Mutational analysis of a nanobody designed against a YCII-related protein

The target is a YCII-related domain-containing protein from the Terrabacteria group.

Target sequence: MKYLLIMHMNPTVWESLTEEERNAIMSGHGPFMDAIRESGEFIGTTALADPSNSAVVRVRDGAPVVTDGPYLEAKEYLGGYYLVDVESRERALELAAMIPDAKVDGLGIEVRPVMFSAGTEM

Starting nanobody, numbered sequentially along the chain: EVQLVESGGGLVQPGRSLTLSCAASGFTFSNNAMGWYRQAPGKQRELVAAIFLDFTDYADSVKGRFTISRDNAKNSIYLQMNSLRPEDTALYYCAALGFFFIRVDYWGQGTQVTVSS

Predicted complex (target, then binder):
């Protein structure tokens, strides 16, 4: 069963952390990835650029309209995700709890089941 | 304190090679994502290459010509630049990537690469 483990960024929380706390979060993703690669549960991961690099495209009267910035103005935003293949929903929740972001007050991991996927993810 | 120190820039002729180095201190190097960025005159700073564990990613304009690597024992990353072109002329920055690679938390001072006849 495939799940997305979604990291949401809260810039206020991130900026309030000490340098040591940020380093602990950054360095915790390596061991997590090594564990799920060794268990065979890892499919892939993607990190997204800051939302200031986003644009929104809409089509009006048959023509594209592009506006700079993110789709939603929110204090939390999509930072990235892990795609995993696990034996149960309970296992997906266990993996999410191992991600260093989950251990930080004000941050968290959204666990979302995958309904359909296609392509050559690498 | 986190410190990133680049070296290896210089003036080279088109088609030649150059190796950039970045020495890092003040954090657990082996588990962190690192990258090379560049800024040409009048352009925005752009990602050139990134490395995390054994994973690498490259800008389309440098794929097949540039190679990022790391040496955890020396707390260093490298950028091997082959088949250099005049459009590779830029100030090259080492970077430590922050929260899940979304942002650059730490920058080096930059090292200049100039590709010219």
């Amino acid at each position: 069963m495939k799940y997305l483990l979604i990291m949401h960024m809260n810039p206020t929380v991130w900026e309030s952390l000490t340098e040591e706390e940020r380093n602990a979060i950054m360095s915790g993703h390596g061991p997590f990835m090594d564990a799920i690669r060794e268990s065979g549960e890892f499919i892939g991961t993607t990190a997204l650029a800051d939302p200031s690099n986003s644009a929104v495209v809409r089509v009006r009267d048959g023509a594209p309209v592009v506006t700079d910035g993110p789709y939603l103005e929110a204090k939390e935003y999509l930072g990235g995700y892990y795609l995993v293949d696990v034996e149960s929903r309970e296992r997906a929740l266990e993996l999410a709890a191992m991600i260093p972001d989950a251990k930080v007050d004000g941050l968290g991991i959204e666990v979302r089941p995958v309904m359909f996927s296609a392509g050559t993810e690498m | 304190e986190v410190q990133l120190v680049e070296s290896g820039g210089g003036l080279v002729q088109p088609g030649r090679s150059l190796t950039l180095s970045c020495a890092a201190s003040g954090f657990t190097f082996s588990n962190n994502a690192m990258g090379w960025y560049r800024q040409a005159p009048g352009k925005q700073r752009e990602l050139v290459a990134a490395i995390f564990l054994d994973f690498t990613d490259y800008a389309d304009s440098v794929k097949g010509r540039f190679t990022i690597s790391r040496d955890n024992a020396k707390n260093s990353i490298y950028l091997q630049m082959n088949s250099l072109r005049p459009e590779d002329t830029a100030l090259y920055y080492c970077a430590a990537l922050g929260f899940f690679f979304i942002r650059v938390d730490y920058w080096g001072q930059g090292t200049q690469v100039t590709v010219s006849s």

All structures and changes in binding are computational predictions, and none has been checked by experiment.

Design 1 changes binder phenylalanine 27 to methionine in CDR1 and leucine 97 to glutamate in CDR3. The starting nanobody, which serves as the reference, has no reliable placement on the target, so neither residue has assignable contacts. Predicted affinity falls, and both mutations are dropped. The placement remains uncertain and offers no structural explanation.

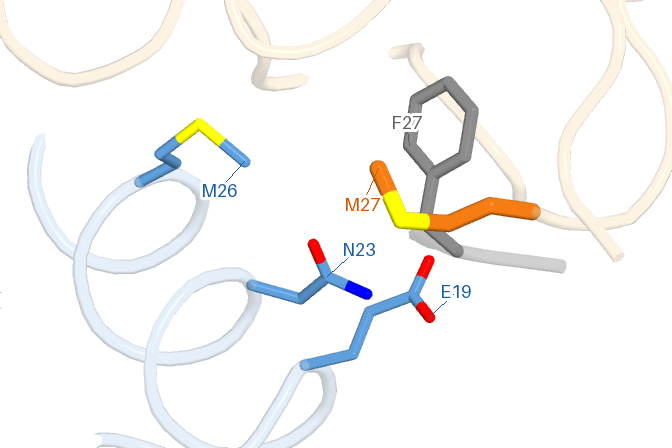
Phenylalanine 27 to methionine, with the old side chain in gray, the new one in orange, and target Glu19, Asn23 and Met26 in blue. Each close-up shows one of several predicted models, with close polar atoms joined by dashes; only those that persist from model to model count as bonds in the text.

Design 2 changes aspartate 105 to glutamate in CDR3, again without known prior contacts. The mutation is predicted to be beneficial, and this design becomes the reference. Glu105 forms a salt bridge with target Arg22, hydrogen bonds to Trp14 and lies against Trp14 and Met26. The extra methylene may bring the carboxylate within reach of these partners.

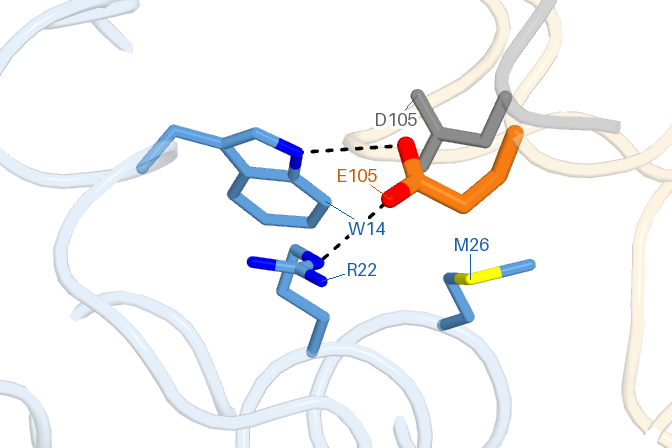
Aspartate 105 to glutamate, with target Trp14, Arg22 and Met26.

Design 3 changes asparagine 31 to glycine in CDR1 and isoleucine 102 to glycine in CDR3. Asn31 touches target Ser27 and Pro31, while Ile102 touches target Met9, Tyr77 and Gly79. Predicted affinity rises, and both mutations are kept. Backbone hydrogen bonds now join Gly31 to target Gly30 and Gly102 to target Asp50. Binder Phe99 shifts to target Ala47, leaving Met9 and Trp14 to binder Phe101. Removing the side chains may let the backbones approach more closely.

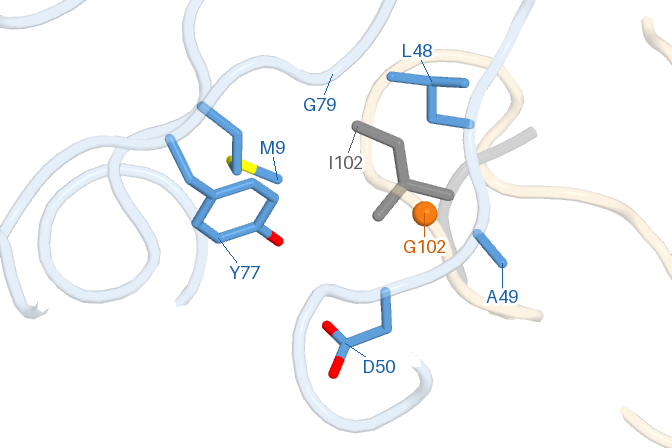
Isoleucine 102 to glycine, with target Met9, Asp50, Tyr77 and Gly79.

Design 4 changes phenylalanine 101 to tyrosine and glutamate 105 to alanine in CDR3. Phe101 rests on target Met9 and Trp14, and Glu105 engages target Trp14 and Met26. The result is a predicted gain, and the pair is carried forward. Tyr101 adds contact with target Pro11, a hydrogen bond to Glu15 and, through its backbone, another to Tyr77. Ala105 retains only target Met26, and binder Arg103 gains a salt bridge with target Asp50. The new hydroxyl plausibly helps, although neither mutation is tested alone.

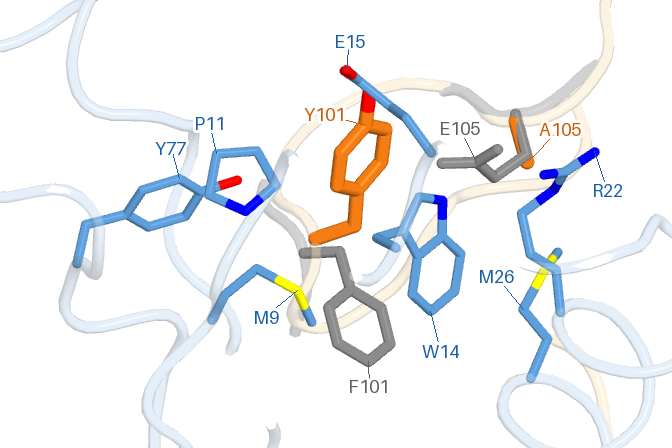
Phenylalanine 101 to tyrosine and glutamate 105 to alanine, with target Trp14, Glu15, Met26 and Tyr77.

Design 5 returns glycine 31 to asparagine and changes phenylalanine 99 to isoleucine. In this reference Gly31 only grazes the target helix around Gly30, and Phe99 contacts target His29 and Ala47. The pair is predicted to be neutral, so the reference stands. Asn31 regains target Ser27 and Pro31, while Ile99 holds only target Ala47. The effects may be small or may cancel.

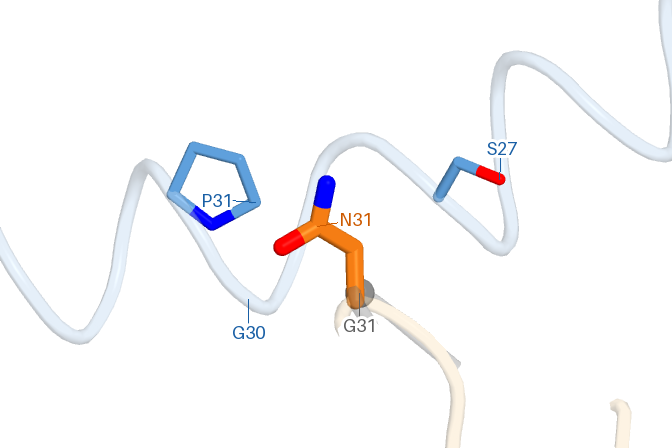
Glycine 31 to asparagine, with target Ser27, Gly30 and Pro31.

Design 6 changes only phenylalanine 99 to isoleucine, removing the ring beside target His29 and Ala47. Predicted affinity is essentially unchanged, and the mutation is not adopted. Ile99 again touches target Ala47. A sizeable aliphatic group apparently suffices in this background, and comparison with design 5 suggests that asparagine at binder position 31 also makes little difference.

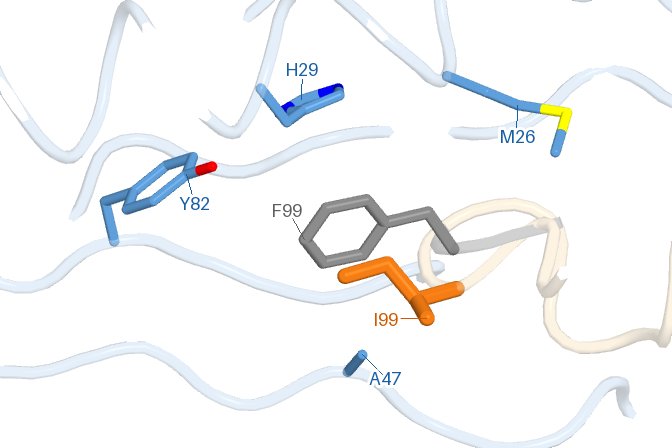
Phenylalanine 99 to isoleucine, with target His29, Ala47 and Tyr82.

Design 7 changes asparagine 32 to phenylalanine in CDR1 and phenylalanine 100 to serine in CDR3. Asn32 lies on target Met26 and Ser27, and Phe100 sits among target Met7, His29, Ala47, Gly79, Gly80 and Tyr82. Together they are predicted to strengthen binding, giving a new reference. Phe32 extends its coverage to target Asn23, and Ser100 keeps target Met7 while hydrogen bonding to Asp101. Binder Phe99 picks up target Met7 and Tyr82, so one ring may now serve a site that two had shared.

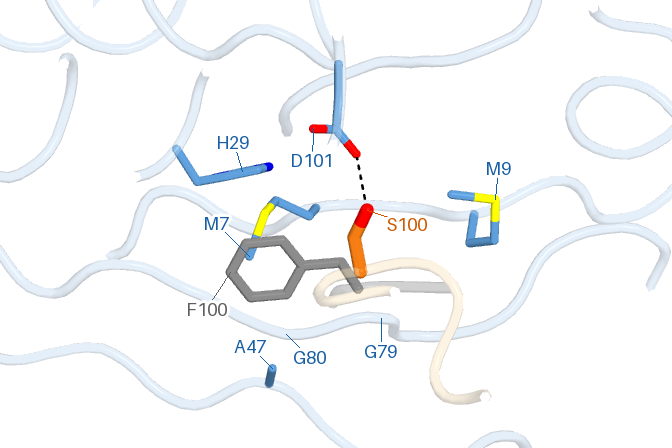
Phenylalanine 100 to serine, with target Met7, His29, Ala47 and Asp101.

Design 8 changes aspartate 54 to tyrosine in CDR2 and leucine 97 to phenylalanine. Asp54 forms a salt bridge with target Arg37, whereas Leu97 scarcely reaches target Met26. A large predicted loss follows, and both are discarded. Tyr54 lies against target Arg37 without pairing its charge, and Phe97 gains no contact. The lost salt bridge is a likely cause, though added bulk at position 97 may contribute.

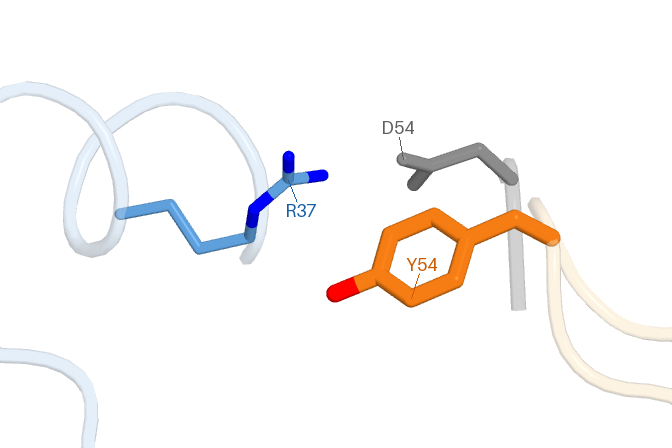
Aspartate 54 to tyrosine, with target Arg37.

Design 9 changes glycine 31 to threonine and, in CDR3, glycine 98 to leucine. Here Gly31 shares a backbone hydrogen bond with target Gly30, and Gly98 brushes target Trp14 and Met26. Predicted affinity is much lower, so both glycines stay. Thr31 meets target Ser27 and Pro31, and Leu98 meets target Trp14, but binder Phe99 leaves target Met7, His29 and Ala47 for Thr45. The added side chains probably displace CDR3 from its seat.

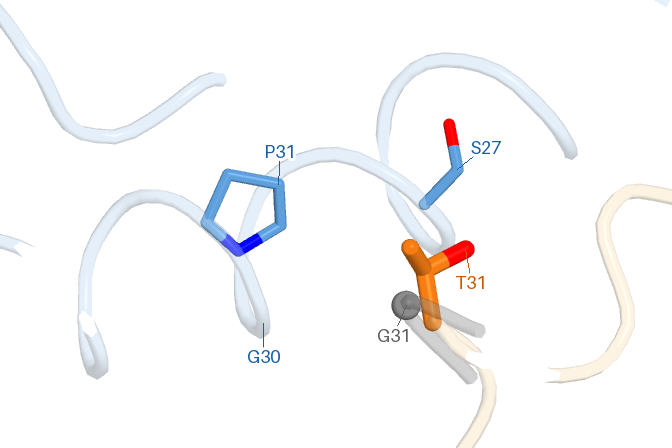
Glycine 31 to threonine, with target Ser27, Gly30 and Pro31.

Design 10 changes phenylalanine 99 to threonine, replacing a ring that contacts target Met7, His29, Ala47 and Tyr82. The mutation is predicted to be strongly deleterious and is rejected. Thr99 reaches only target Ala47, and binder Gly31 loses its backbone hydrogen bond. Threonine seems too small and polar for this largely hydrophobic site, where isoleucine is tolerated in an earlier background.

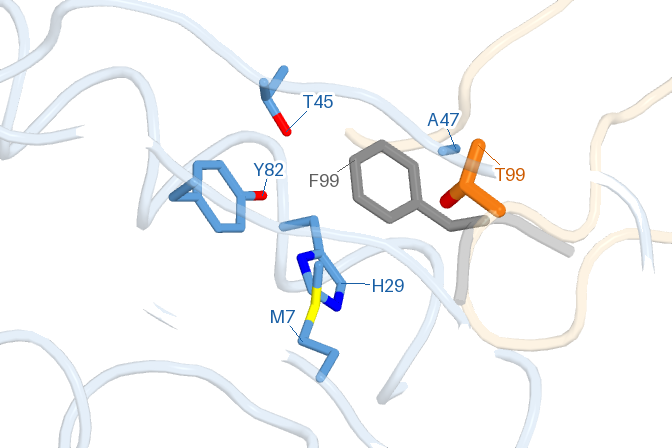
Phenylalanine 99 to threonine, with target Met7, His29, Ala47 and Tyr82.

Design 11 changes phenylalanine 27 to tyrosine and, in CDR2, leucine 53 to serine. Phe27 makes marginal contact with target Asn23, and Leu53 lies along target Gly30, Met33 and Asp34. Predicted affinity is higher, and this design becomes the reference. Tyr27 settles against target Asn23 and hydrogen bonds to target Ser27, while Ser53 hydrogen bonds to target Asp34. Binder Phe52 and Phe55 also gain target Thr45 and Phe42, respectively. Hydroxyls appear to suit these polar helical residues, but their separate contributions are unresolved.

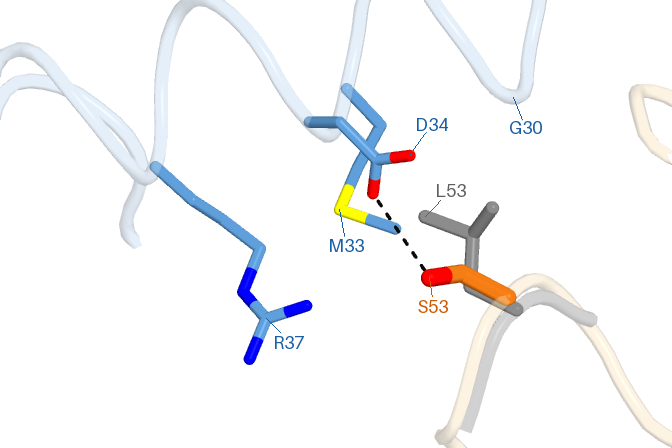
Leucine 53 to serine, with target Gly30, Met33, Asp34 and Arg37.

Design 12 changes phenylalanine 32 to glutamine and arginine 103 to tyrosine. Phe32 covers target Asn23, Met26 and Ser27, and Arg103 in CDR3 pairs with target Asp50. Predicted affinity falls sharply, and neither mutation is kept. Gln32 gives up target Asn23, and Tyr103 turns to target Met9 and Trp14. Binder Tyr27 loses its hydrogen bond, and binder Ser53 switches from target Asp34 to Arg37. Loss of the charge pair, the aromatic packing or both may be responsible.

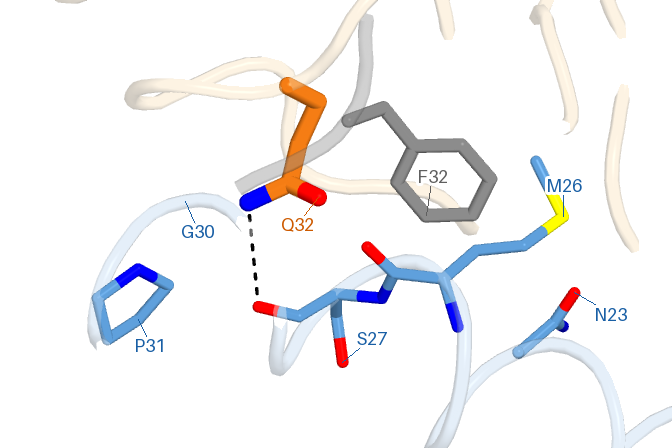
Phenylalanine 32 to glutamine, with target Asn23, Met26 and Ser27.

Design 13 changes phenylalanine 99 to glutamine and serine 100 to asparagine. Phe99 occupies its hydrophobic site, while Ser100 touches target Met7 and Gly79 and hydrogen bonds to Asp101. The pair is predicted to weaken binding and is set aside. Gln99 keeps target His29 and hydrogen bonds to Thr45, but loses Met7, Ala47 and Tyr82. Asn100 preserves the bond to target Asp101, which points to reduced packing at position 99 as the likelier cause.

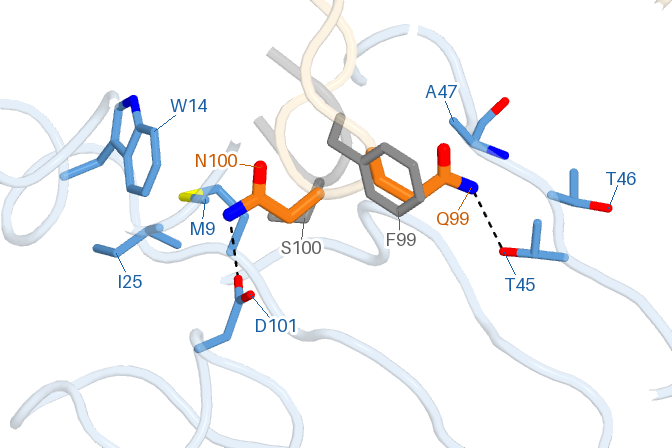
Phenylalanine 99 to glutamine and serine 100 to asparagine, with target Trp14, Thr45, Ala47 and Asp101.

Design 14 changes phenylalanine 99 to aspartate and serine 100 to leucine, starting from the same contacts. The predicted loss is large, and the reference is retained. Asp99 touches only target Met26 and His29. Leu100 contacts target Met7 and Ala47 and makes a backbone hydrogen bond with Gly80, but has none to Asp101. Binder Tyr101 also loses its bonds to target Glu15 and Tyr77. A charge in nonpolar surroundings and a rearranged loop could both be costly.

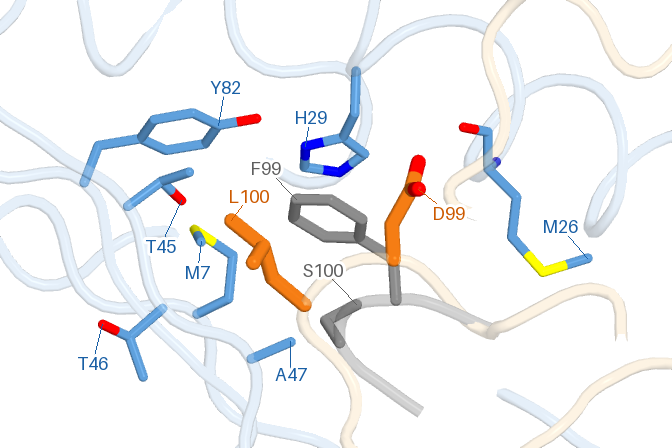
Phenylalanine 99 to aspartate and serine 100 to leucine, with target Met7, Met26, His29 and Ala47.

Design 15 changes leucine 97 to isoleucine and glycine 102 to serine. Leu97 lightly touches target Met26, and Gly102 bonds to the backbone of target Asp50. Predicted affinity is lower, and both mutations are dropped. Ile97 remains peripheral. Ser102 keeps the backbone bond, adds a hydrogen bond to the backbone of target Leu48 and contacts Ala49 and Tyr77, while binder Tyr101 loses target Pro11. These contacts do not readily explain the result.

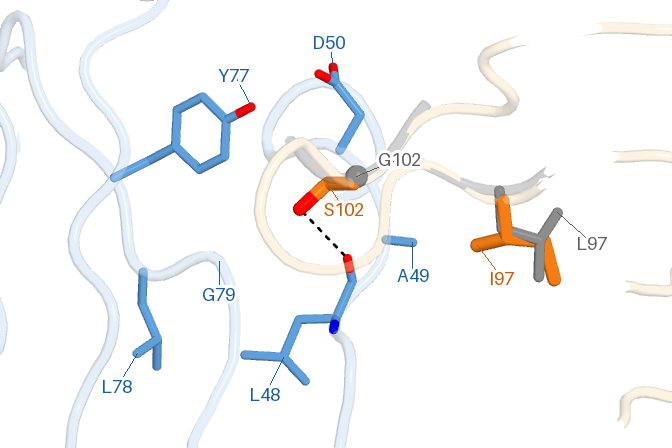
Leucine 97 to isoleucine and glycine 102 to serine, with target Leu48, Ala49, Asp50 and Tyr77.

Design 16 changes tyrosine 27 to threonine, replacing a residue that rests on target Asn23 and hydrogen bonds to target Ser27. The mutation is predicted to be neutral, and tyrosine stays. Thr27 only skims target Asn23, suggesting that the ring and its hydrogen bond contribute little.

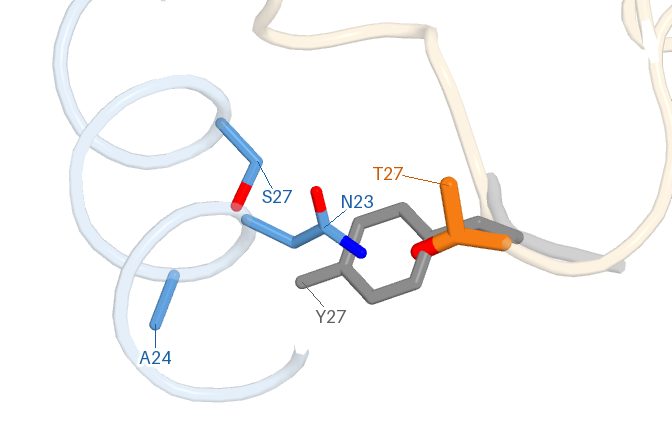
Tyrosine 27 to threonine, with target Asn23, Ala24 and Ser27.

The best design overall is design 11, which accumulates the mutations of designs 3, 4, 7 and 11. Its interface is modelled with confidence, and its predicted affinity is far higher than that of the starting nanobody.

Final sequence: EVQLVESGGGLVQPGRSLTLSCAASGYTFSGFAMGWYRQAPGKQRELVAAIFSDFTDYADSVKGRFTISRDNAKNSIYLQMNSLRPEDTALYYCAALGFSYGRVAYWGQGTQVTVSS

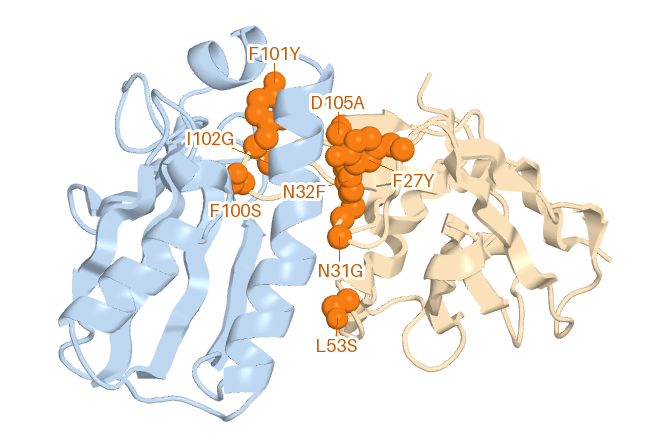
The final complex, with the target in pale blue, the binder in pale orange and side chains that differ from the start as orange spheres.

Against this target, the predictions favor an interface centered on CDR3. Binder position 99 calls for a large hydrophobic side chain, with phenylalanine reaching target Met7, His29, Ala47 and Tyr82. Beside it, the favored loop directs a small polar Ser100 to target Asp101, an aromatic Tyr101 to target Trp14 and Glu15, and both the Gly102 backbone and a positive Arg103 to target Asp50. Along the target helices, the favored binder residues are aromatics at 32, 52, 55 and 106, a hydroxyl at 53 facing target Asp34, and a carboxylate at 54 facing target Arg37. Alanine suffices at binder position 105, and position 27 accepts tyrosine or threonine.

The predictions disfavor polar or charged residues at binder position 99. They also disfavor designs that remove either salt bridge or enlarge binder Gly98 or Gly102, although that evidence comes only from paired mutations.